Side-chain changes in an antibody Fv designed against a Thermodesulfatator protein

A binder for this site must cover a patch of nonpolar side chains while accommodating the histidine, charged groups and exposed backbone around it, all of which are costly to take out of water without a partner. The target is a putative Se/S carrier protein-like domain-containing protein from Thermodesulfatator, possibly a single domain of it, and the binder is an antibody Fv. All structures and binding effects here are inferred by computation, not observed.

Target sequence: MKVILLFPSIHYVLKAEKILKKEGVNLDLVPVPKEISSDCGMALEIKKDDLPLALKTLASKNLKPSSCQEKTPQGYQEVIL

Starting design: VH: EVQLVESGGVLVKPGGSLKLSCAASGFDLNDYFISWVRQTPEKRLEWVATIFARVNVTYYTDDVKGRFTVSRDNARNNLFLQMSHLRSEDTGIYYCSRATDELALDFWGRGTTLTVSS VL: DIQMTQSPTSLSVSVGETVTITCRISENTENFVAWYQQKEGKSPQLLVYAADNLEDGVPSRFSGSGSGTQYSLKINSLQSEDFGNYYCQHYLNFPATFGGGTKVEIK

The predicted pose of the binder on its target:
């Protein structure tokens, strides 16, 4: 199961990527799915099981995703933590 | 050594089509954001498009959306700017440039000149 | 789109003078502002990124400053090789727009 982390700008996506890679979180840079936004953008994809560590690690650097989305058979749904 | 070389600029009539090339050496295009920037005859710089090929994400300025497409040669370290429905205001020198980790443009090619005129 | 107003449009100055070019921006760009130099017949070259970081190889007589909606490029003790056009750019988000340019001519 994978989740998509969205951020306010591309700069925050890239910063979050560096931070999470240093912590050893497996991640991918992905385009924002069209179901979430019609505009072209980037987001981070991680395993759902890594979400608590990812959020804690980002928070220690004063970063917070603007949204966290999980892919389901019905589309993307926001994950509330 | 980092190099970017643009080519393909010529005179084209309004409504025409053209493909510009950007050949990169000394680095892998897939690892960087690459931008197309054009310079008008009045010397203004206008951002046209940016691609991050590894993620297949491309951004375009509004006035070129639907007319311009950035693509990549899978076999080579090349990018292309496919242009259609060209207008006189598309006239200029077209640069490809590489973004830093901060997304500023740290390397620029020499440019290739496109003229759109009757 | 974020609007960028660069001033002055042109300068005529002597070698050894100090020059300041200003870029006013319609929104807070969080210091994601770059400055470029373009010499006659050449492509632009990056001078400053992230408002105040000097690109490697750029002489220390160049400096960037500013925050929020106003940023400046300063050239201390201008040299003969510094004439040309100078451009600011924001890159907070796309579209990553440029200022209108400043032509610096040696008097």
């Amino acid at each position: 199961m994978k989740v998509i982390l969205l951020f306010p700008s591309i700069h925050y996506v890239l910063k979050a990527e560096k931070i999470l890679k240093k912590e050893g979180v497996n991640l991918d840079l992905v385009p924002v799915p069209k179901e979430i936004s019609s505009d072209c953008g980037m987001a981070l994809e991680i395993k759902k099981d890594d979400l608590p560590l990812a959020l804690k690690t980002l928070a220690s650097k004063n970063l917070k995703p603007s949204s966290c989305q999980e892919k389901t058979p019905q589309g993307y749904q926001e994950v509330i933590l | 050594e980092v190099q970017l070389v643009e080519s393909g600029g010529v005179l084209v009539k309004p409504g025409g089509s053209l493909k510009l090339s950007c050949a990169a050496s000394g680095f892998d295009l897939n690892d960087y954001f690459i931008s197309w920037v054009r310079q008008t005859p009045e010397k203004r710089l206008e951002w046209v498009a940016t691609i991050f090929a590894r993620v297949n994400v491309t951004y375009y300025t509004d006035d070129v959306k639907g007319r311009f497409t950035v693509s990549r040669d899978n076999a080579r370290n090349n990018l292309f700017l496919q242009m259609s429905h060209l207008r006189s205001e598309d006239t200029g020198i077209y640069y490809c440039s590489r973004a830093t980790d901060e997304l500023a443009l740290d390397f620029w090619g020499r440019g290739t000149t496109l003229t759109v005129s009757s | 789109d974020i609007q960028m107003t660069q001033s002055p449009t042109s300068l005529s100055v002597s070698v050894g003078e100090t020059v300041t070019i200003t870029c006013r921006i319609s929104e807070n760009t969080e210091n994601f502002v770059a400055w470029y130099q373009q010499k006659e017949g050449k492509s632009p070259q990056l001078l400053v990124y992230a408002a105040d970081n000097l690109e490697d190889g750029v002489p220390s007589r160049f400096s960037g400053s500013g925050s929020g909606t106003q940023y400046s490029l300063k050239i201390n003790s201008l040299q003969s090789e510094d004439f040309g056009n100078y451009y600011c750019q924001h890159y907070l988000n796309f579209p990553a727009t440029f200022g209108g340019g400043t032509k610096v001519e040696i008097k």

Binder residues carry the prefix HC or LC for the heavy or light chain, and unprefixed residues belong to the target. Numbering is sequential along each chain and follows no antibody scheme. Each variant is made from, and compared with, the best design so far, called the parent sequence.

In the starting model, HC Phe33 of CDR-H1 lies against Leu14 and Met42. In CDR-H2, HC Phe52, Val55 and Val57 also gather around Met42, while HC Tyr59 covers Ile10 and the loop residues Cys40 and Gly41. HC Leu103 of CDR-H3 meets the helical residues Ile10, His11 and Leu14, and the light chain mainly engages His11.

The first variant combines HC R54Y and HC Y59W, and its predicted affinity turns out about the same. HC Tyr54 gives up the arginine's glancing contacts with Glu17 and Leu29. HC Trp59 still covers Ile10 and Cys40, and exchanges contact with Gly41 for a hydrogen bond to the Cys40 backbone. Gains and losses may cancel, and neither change is kept.

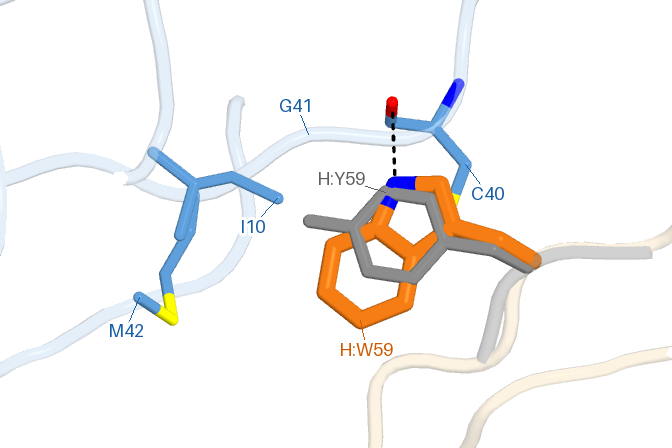
HC Y59W is shown with target Ile10, Cys40, Gly41 and Met42, with the old side chain gray, the new one orange and target residues blue. Here and below, any dashes link polar atoms that lie close in one sampled model; the text follows the consensus of the predictions, so the two can differ.

The form carrying HC A53K, LC F32Y and LC E55A is predicted to grip the target more tightly. HC Ala53 has no stable contact, whereas the lysine forms a salt bridge with Glu17 and rests against Leu29, a pairing suited to a charged tip on a long aliphatic stem. LC Tyr32 in CDR-L1 meets His11 as the phenylalanine does, LC position 55 in CDR-L2 stays uninvolved, and LC Glu30 loses its hydrogen bond to Tyr12. The lysine is a plausible contributor but is not tested alone. All three changes enter the parent sequence.

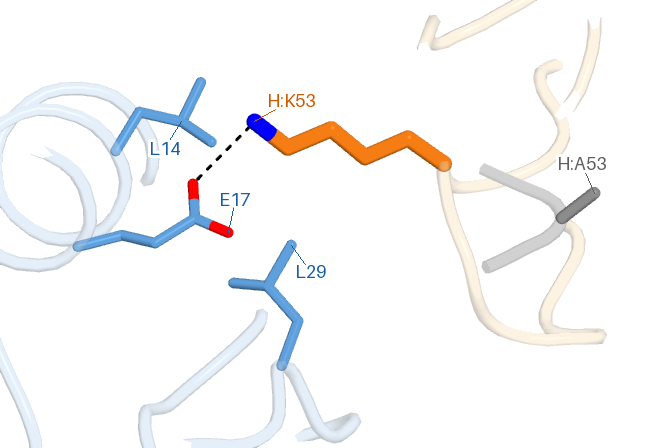
HC A53K is shown with target Leu14, Glu17 and Leu29, with the old binder laid onto the new pose.

Together, HC K53N, LC Y32E and LC L92Q greatly weaken predicted binding. The variant cannot be placed reliably on the target, so its contacts are unknown. Asparagine cannot maintain the salt bridge to Glu17, and both light-chain changes put more polar groups near His11, but their separate effects are unresolved. The parent sequence stands.

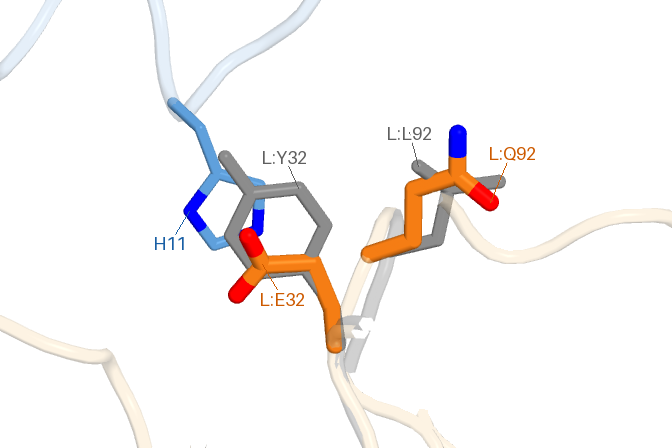
LC Y32E and LC L92Q are shown with target His11, with the variant laid onto the earlier design's pose.

Computed affinity following HC Y59I, LC Y32T and LC Y91Q turns out lower. HC Ile59 still touches Cys40 but loses the contact and hydrogen bond with Gly41. LC Thr32 stays against His11, whereas LC Gln91 in CDR-L3 only grazes it and lacks the former backbone hydrogen bond. HC Leu103 also leaves His11. New light-chain contacts with Ser9 and Tyr12 apparently do not compensate, and the changes are dropped.

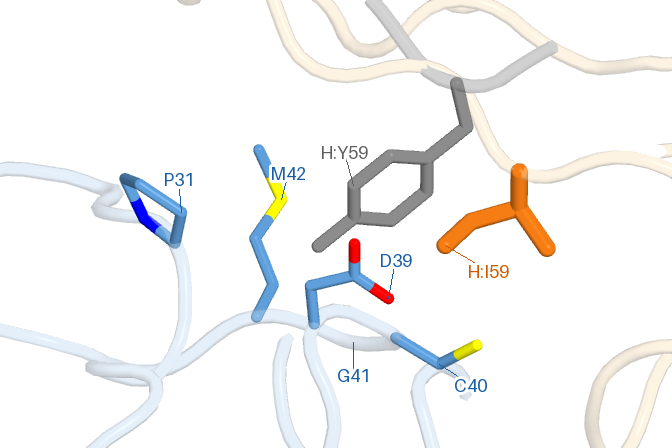
HC Y59I is shown with target Pro31, Asp39, Cys40, Gly41 and Met42.

The HC F33L form is expected to hold the target less tightly. Phenylalanine spans Leu14 and Met42, while leucine reaches only Leu14. Although HC Val57 picks up Met42 and LC Glu30 regains its bond to Tyr12, a smaller hydrophobic group seems a poor substitute for the ring. The phenylalanine stays.

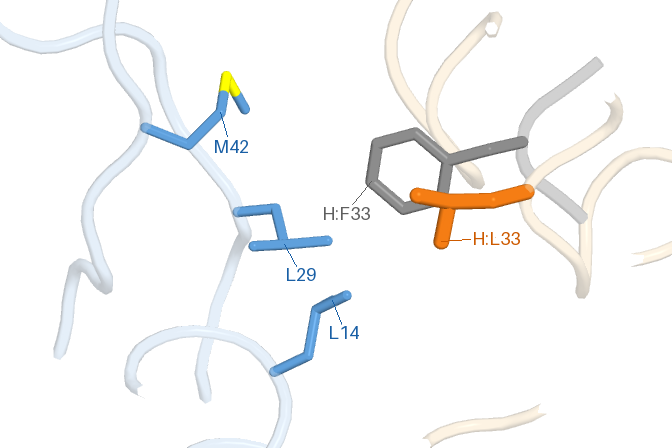
HC F33L is shown with target Leu14, Leu29 and Met42.

Pairing LC Y32M with LC F94Y weakens modelled binding. LC Met32 still lies against His11, and LC Tyr94 in CDR-L3 still lies against Ile10, so the contacts do not explain the decline. Neither change is retained.

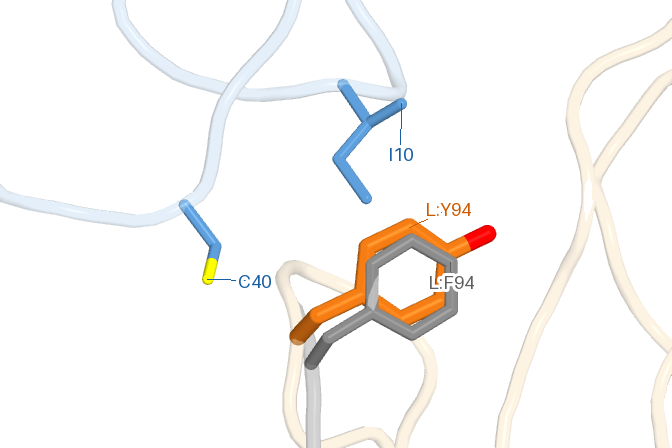
LC F94Y is shown with target Ile10 and Cys40.

After HC F33I, HC Y59Q and HC D101F, predicted affinity is lower. HC Ile33 loses Met42 and only brushes Leu14. HC Gln59 touches Cys40 and Met42 without the hydrogen bond to Gly41, and HC Phe101 in CDR-H3 loses the aspartate's marginal contacts with Leu14 and Lys18. The binder shifts, gaining some contacts elsewhere but parting HC Lys53 from Glu17 and Leu29. Poorer packing may therefore unsettle a neighbouring salt bridge. The variant is set aside.

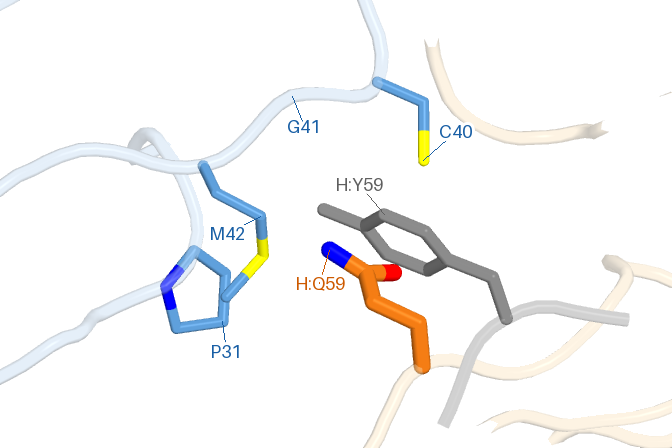
HC Y59Q is shown with target Pro31, Cys40, Gly41 and Met42.

The binder with HC E102G and LC Y32K has a looser predicted grip. HC position 102 in CDR-H3 skims His11 before and after, and LC Lys32 keeps the tyrosine's contact with it. The contacts offer no explanation, though a more positive environment may not suit the histidine. The parent sequence is unchanged.

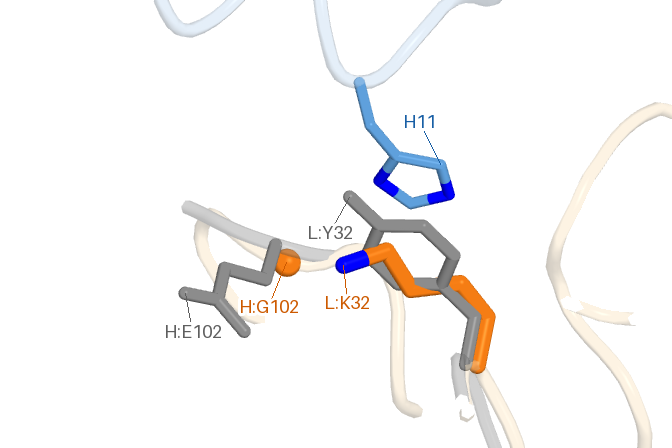
LC Y32K and HC E102G are shown with target His11.

HC L103F alone weakens computed binding. Both side chains contact Ile10, His11 and Leu14, so no lost partner accounts for the result. A branched aliphatic group may fit this helical surface better than a larger, flat ring, and the leucine is kept.

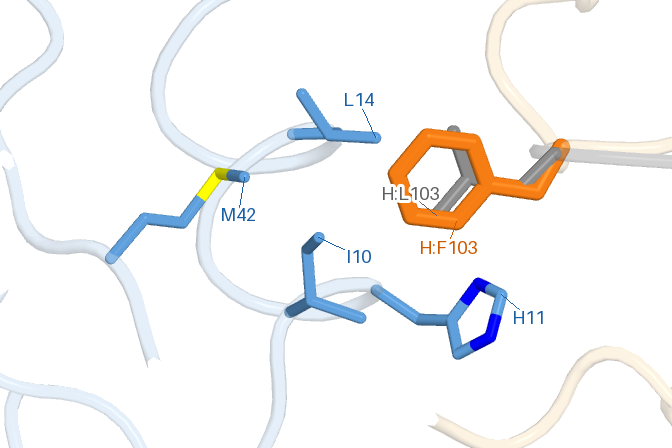
HC L103F is shown with target Ile10, His11, Leu14 and Met42.

Modelled affinity following HC K53V and LC Y32F comes out lower. The short, uncharged valine loses both the Glu17 salt bridge and the Leu29 contact. LC Phe32 remains against His11, HC Phe52 gains Leu29, and LC Glu30 recovers its bond to Tyr12. The result is consistent with a useful salt bridge, although the light-chain reversion may also count. Both changes are discarded.

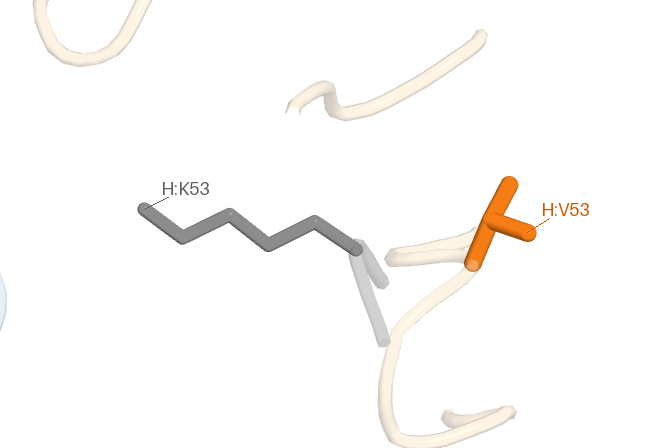
HC K53V is shown with the old binder laid onto the new pose and no target residue near enough to draw.

The HC L29I and HC D101E form is predicted to grip more tightly. HC position 29 in CDR-H1 has no lasting target contact with either side chain. HC Asp101 only just reaches Leu14 and Lys18, whereas glutamate, one methylene longer, forms a salt bridge with Lys18. That reach plausibly outweighs the loss of contact between HC Tyr59 and Cys40, but an indirect effect of HC Ile29 cannot be excluded. Both changes join the parent sequence.

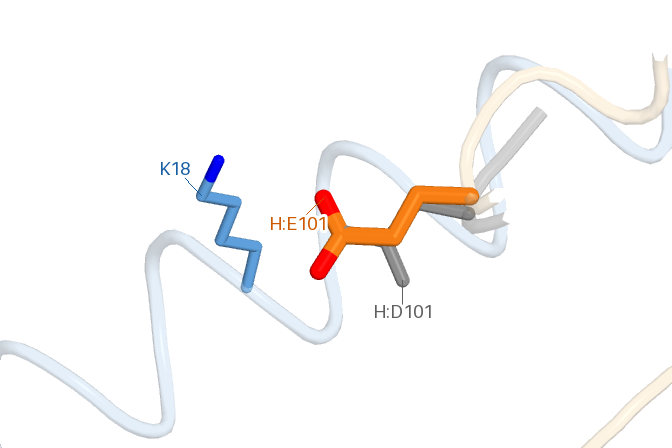
HC D101E is shown with target Lys18.

Combining HC F52N, HC E102H and LC N31G weakens predicted binding. HC Phe52 lies against Ile10 and Met42 in the parent sequence, but the asparagine merely grazes Met42. HC His102 loses the glutamate's faint contact with His11, and LC position 31 in CDR-L1 remains without a partner. HC Val57 gains contact with Gly41, while HC Tyr59 loses its hydrogen bond there. The main losses appear to lie in CDR-H2, and the variant is not carried forward.

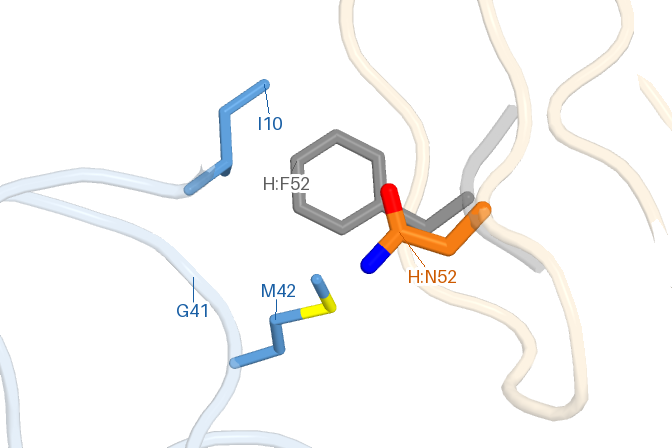
HC F52N is shown with target Ile10, Gly41 and Met42.

With HC E102S, computed affinity turns out essentially unchanged. Serine, like glutamate, only skims His11, which suggests that this position does not require a negative charge. The parent sequence keeps its glutamate.

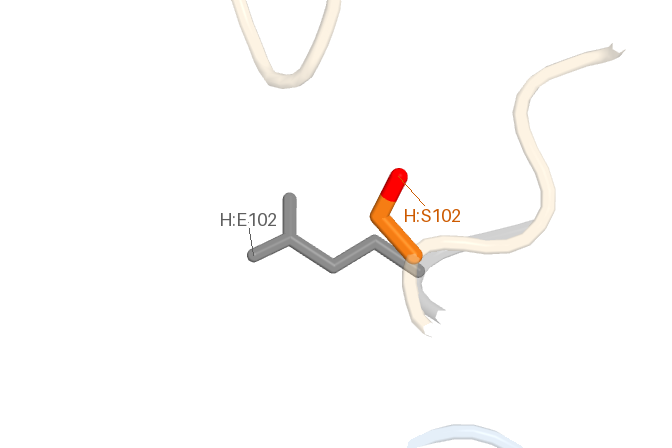
HC E102S is shown with no target residue near enough to draw.

The form with HC F52N alone is expected to grip less tightly. Asparagine again loses Ile10 and scarcely reaches Met42, HC Tyr59 loses its hydrogen bond to Gly41, and HC Arg54 leaves Leu29. This change is thus sufficient to lower predicted affinity, perhaps because it sets a polar amide beside nonpolar side chains. It is not adopted.

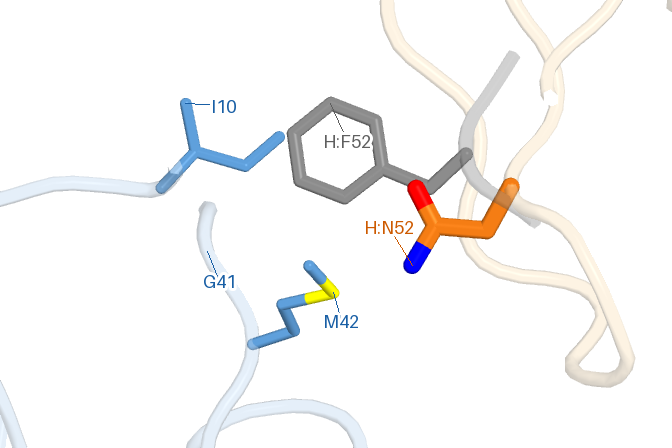
HC F52N is shown beside target Ile10, Gly41 and Met42.

Introducing HC V57Y, HC L103W and LC Y32T sharply weakens modelled binding. HC Tyr57 retains Pro31 and LC Thr32 retains His11, but HC Trp103 trades His11 for Met42 while keeping Ile10 and Leu14. The binder moves, taking HC Phe33 from Ile10 and Leu14 to Leu29 and bringing HC Phe52 against Val30 and Pro31. The added bulk may push the heavy chain away from the helix and toward the strand. None of the changes is kept.

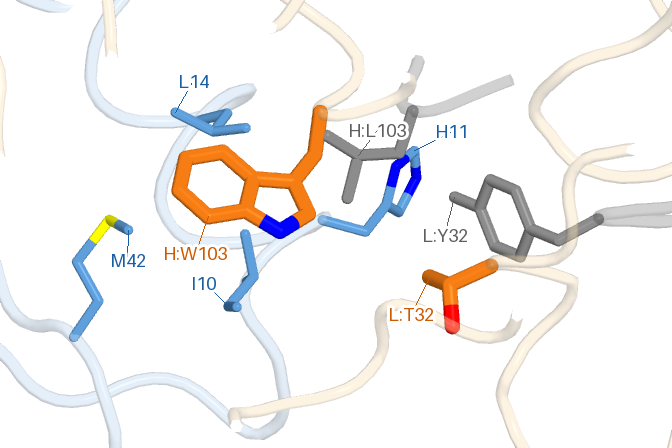
HC L103W and LC Y32T are shown with target Ile10, His11, Leu14 and Met42.

Predicted affinity following HC F52A turns out higher. Alanine gives up Ile10 but stays against Met42. Around it, HC Val57 gains Met42, and HC Tyr59 gains Ile10 and moves its hydrogen bond from the backbone of Gly41 to that of Cys40, while HC Arg54 loses Leu29. Asparagine also removes the ring but brings none of these gains, so a small, nonpolar side chain seems to be what lets the neighbours settle. The change enters the parent sequence.

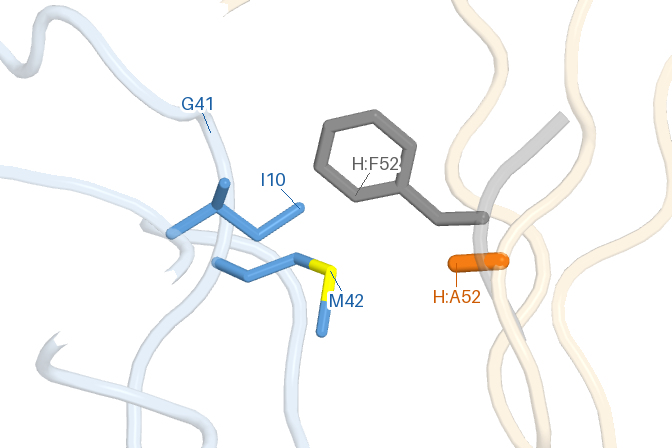
HC F52A is shown with target Ile10, Gly41 and Met42.

The HC F33M form is computed to hold the target less tightly. Phenylalanine now spans Ile10, Leu14 and Met42, whereas methionine reaches only Met42. HC Val57 gains Gly41, but HC Tyr59 loses its hydrogen bond to Cys40. The flexible chain apparently cannot cover the same surface as the ring, and the change is rejected.

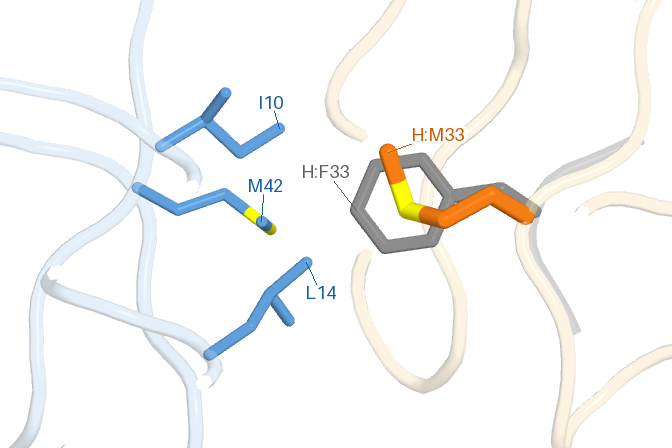
HC F33M is shown with target Ile10, Leu14 and Met42.

The best design overall carries HC L29I, F52A, A53K and D101E together with LC F32Y and E55A. It is predicted to bind far better than the starting design, and its interface is modelled with confidence.

Final design: VH: EVQLVESGGVLVKPGGSLKLSCAASGFDINDYFISWVRQTPEKRLEWVATIAKRVNVTYYTDDVKGRFTVSRDNARNNLFLQMSHLRSEDTGIYYCSRATEELALDFWGRGTTLTVSS VL: DIQMTQSPTSLSVSVGETVTITCRISENTENYVAWYQQKEGKSPQLLVYAADNLADGVPSRFSGSGSGTQYSLKINSLQSEDFGNYYCQHYLNFPATFGGGTKVEIK

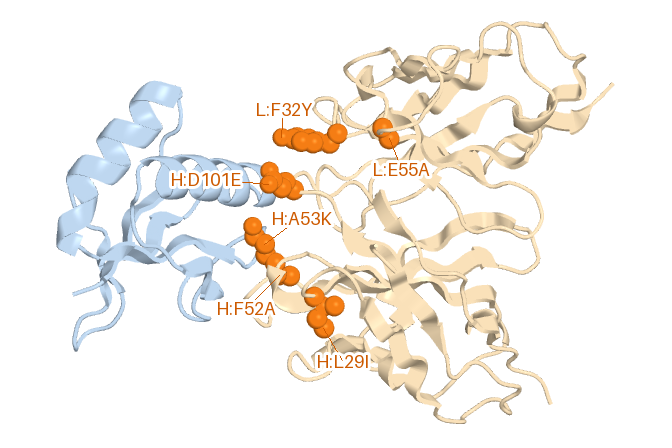
The whole final complex is shown with the target pale blue, the binder pale orange and the side chains that differ from the start as orange spheres.

The predictions favor a closely fitted nonpolar core over Ile10, Leu14 and Met42. It consists of a phenylalanine ring at HC position 33, leucine at HC position 103 and a small alanine at HC position 52, with HC Val55 and Val57 extending the cover to the strand around Pro31. HC position 59 appears to suit an aromatic side chain that can hydrogen bond to the backbone of the Cys40 and Gly41 loop. At His11, the favored arrangement uses the rings of LC Tyr32 and Tyr91 and backbone hydrogen bonds from LC Tyr91 and Leu92. At the charged edge, the predictions favor long, complementary side chains, with HC Lys53 facing Glu17 and HC Glu101 facing Lys18. The preferences at HC positions 53, 59 and 101 and in the light chain rest on combined changes and are less certain.

The predictions argue against replacing the ring at HC position 33 with an aliphatic chain, placing a polar amide at HC position 52 or putting a bulky aromatic group at HC position 103. More tentatively, they also disfavor removing the rings around His11 or the lysine that reaches Glu17.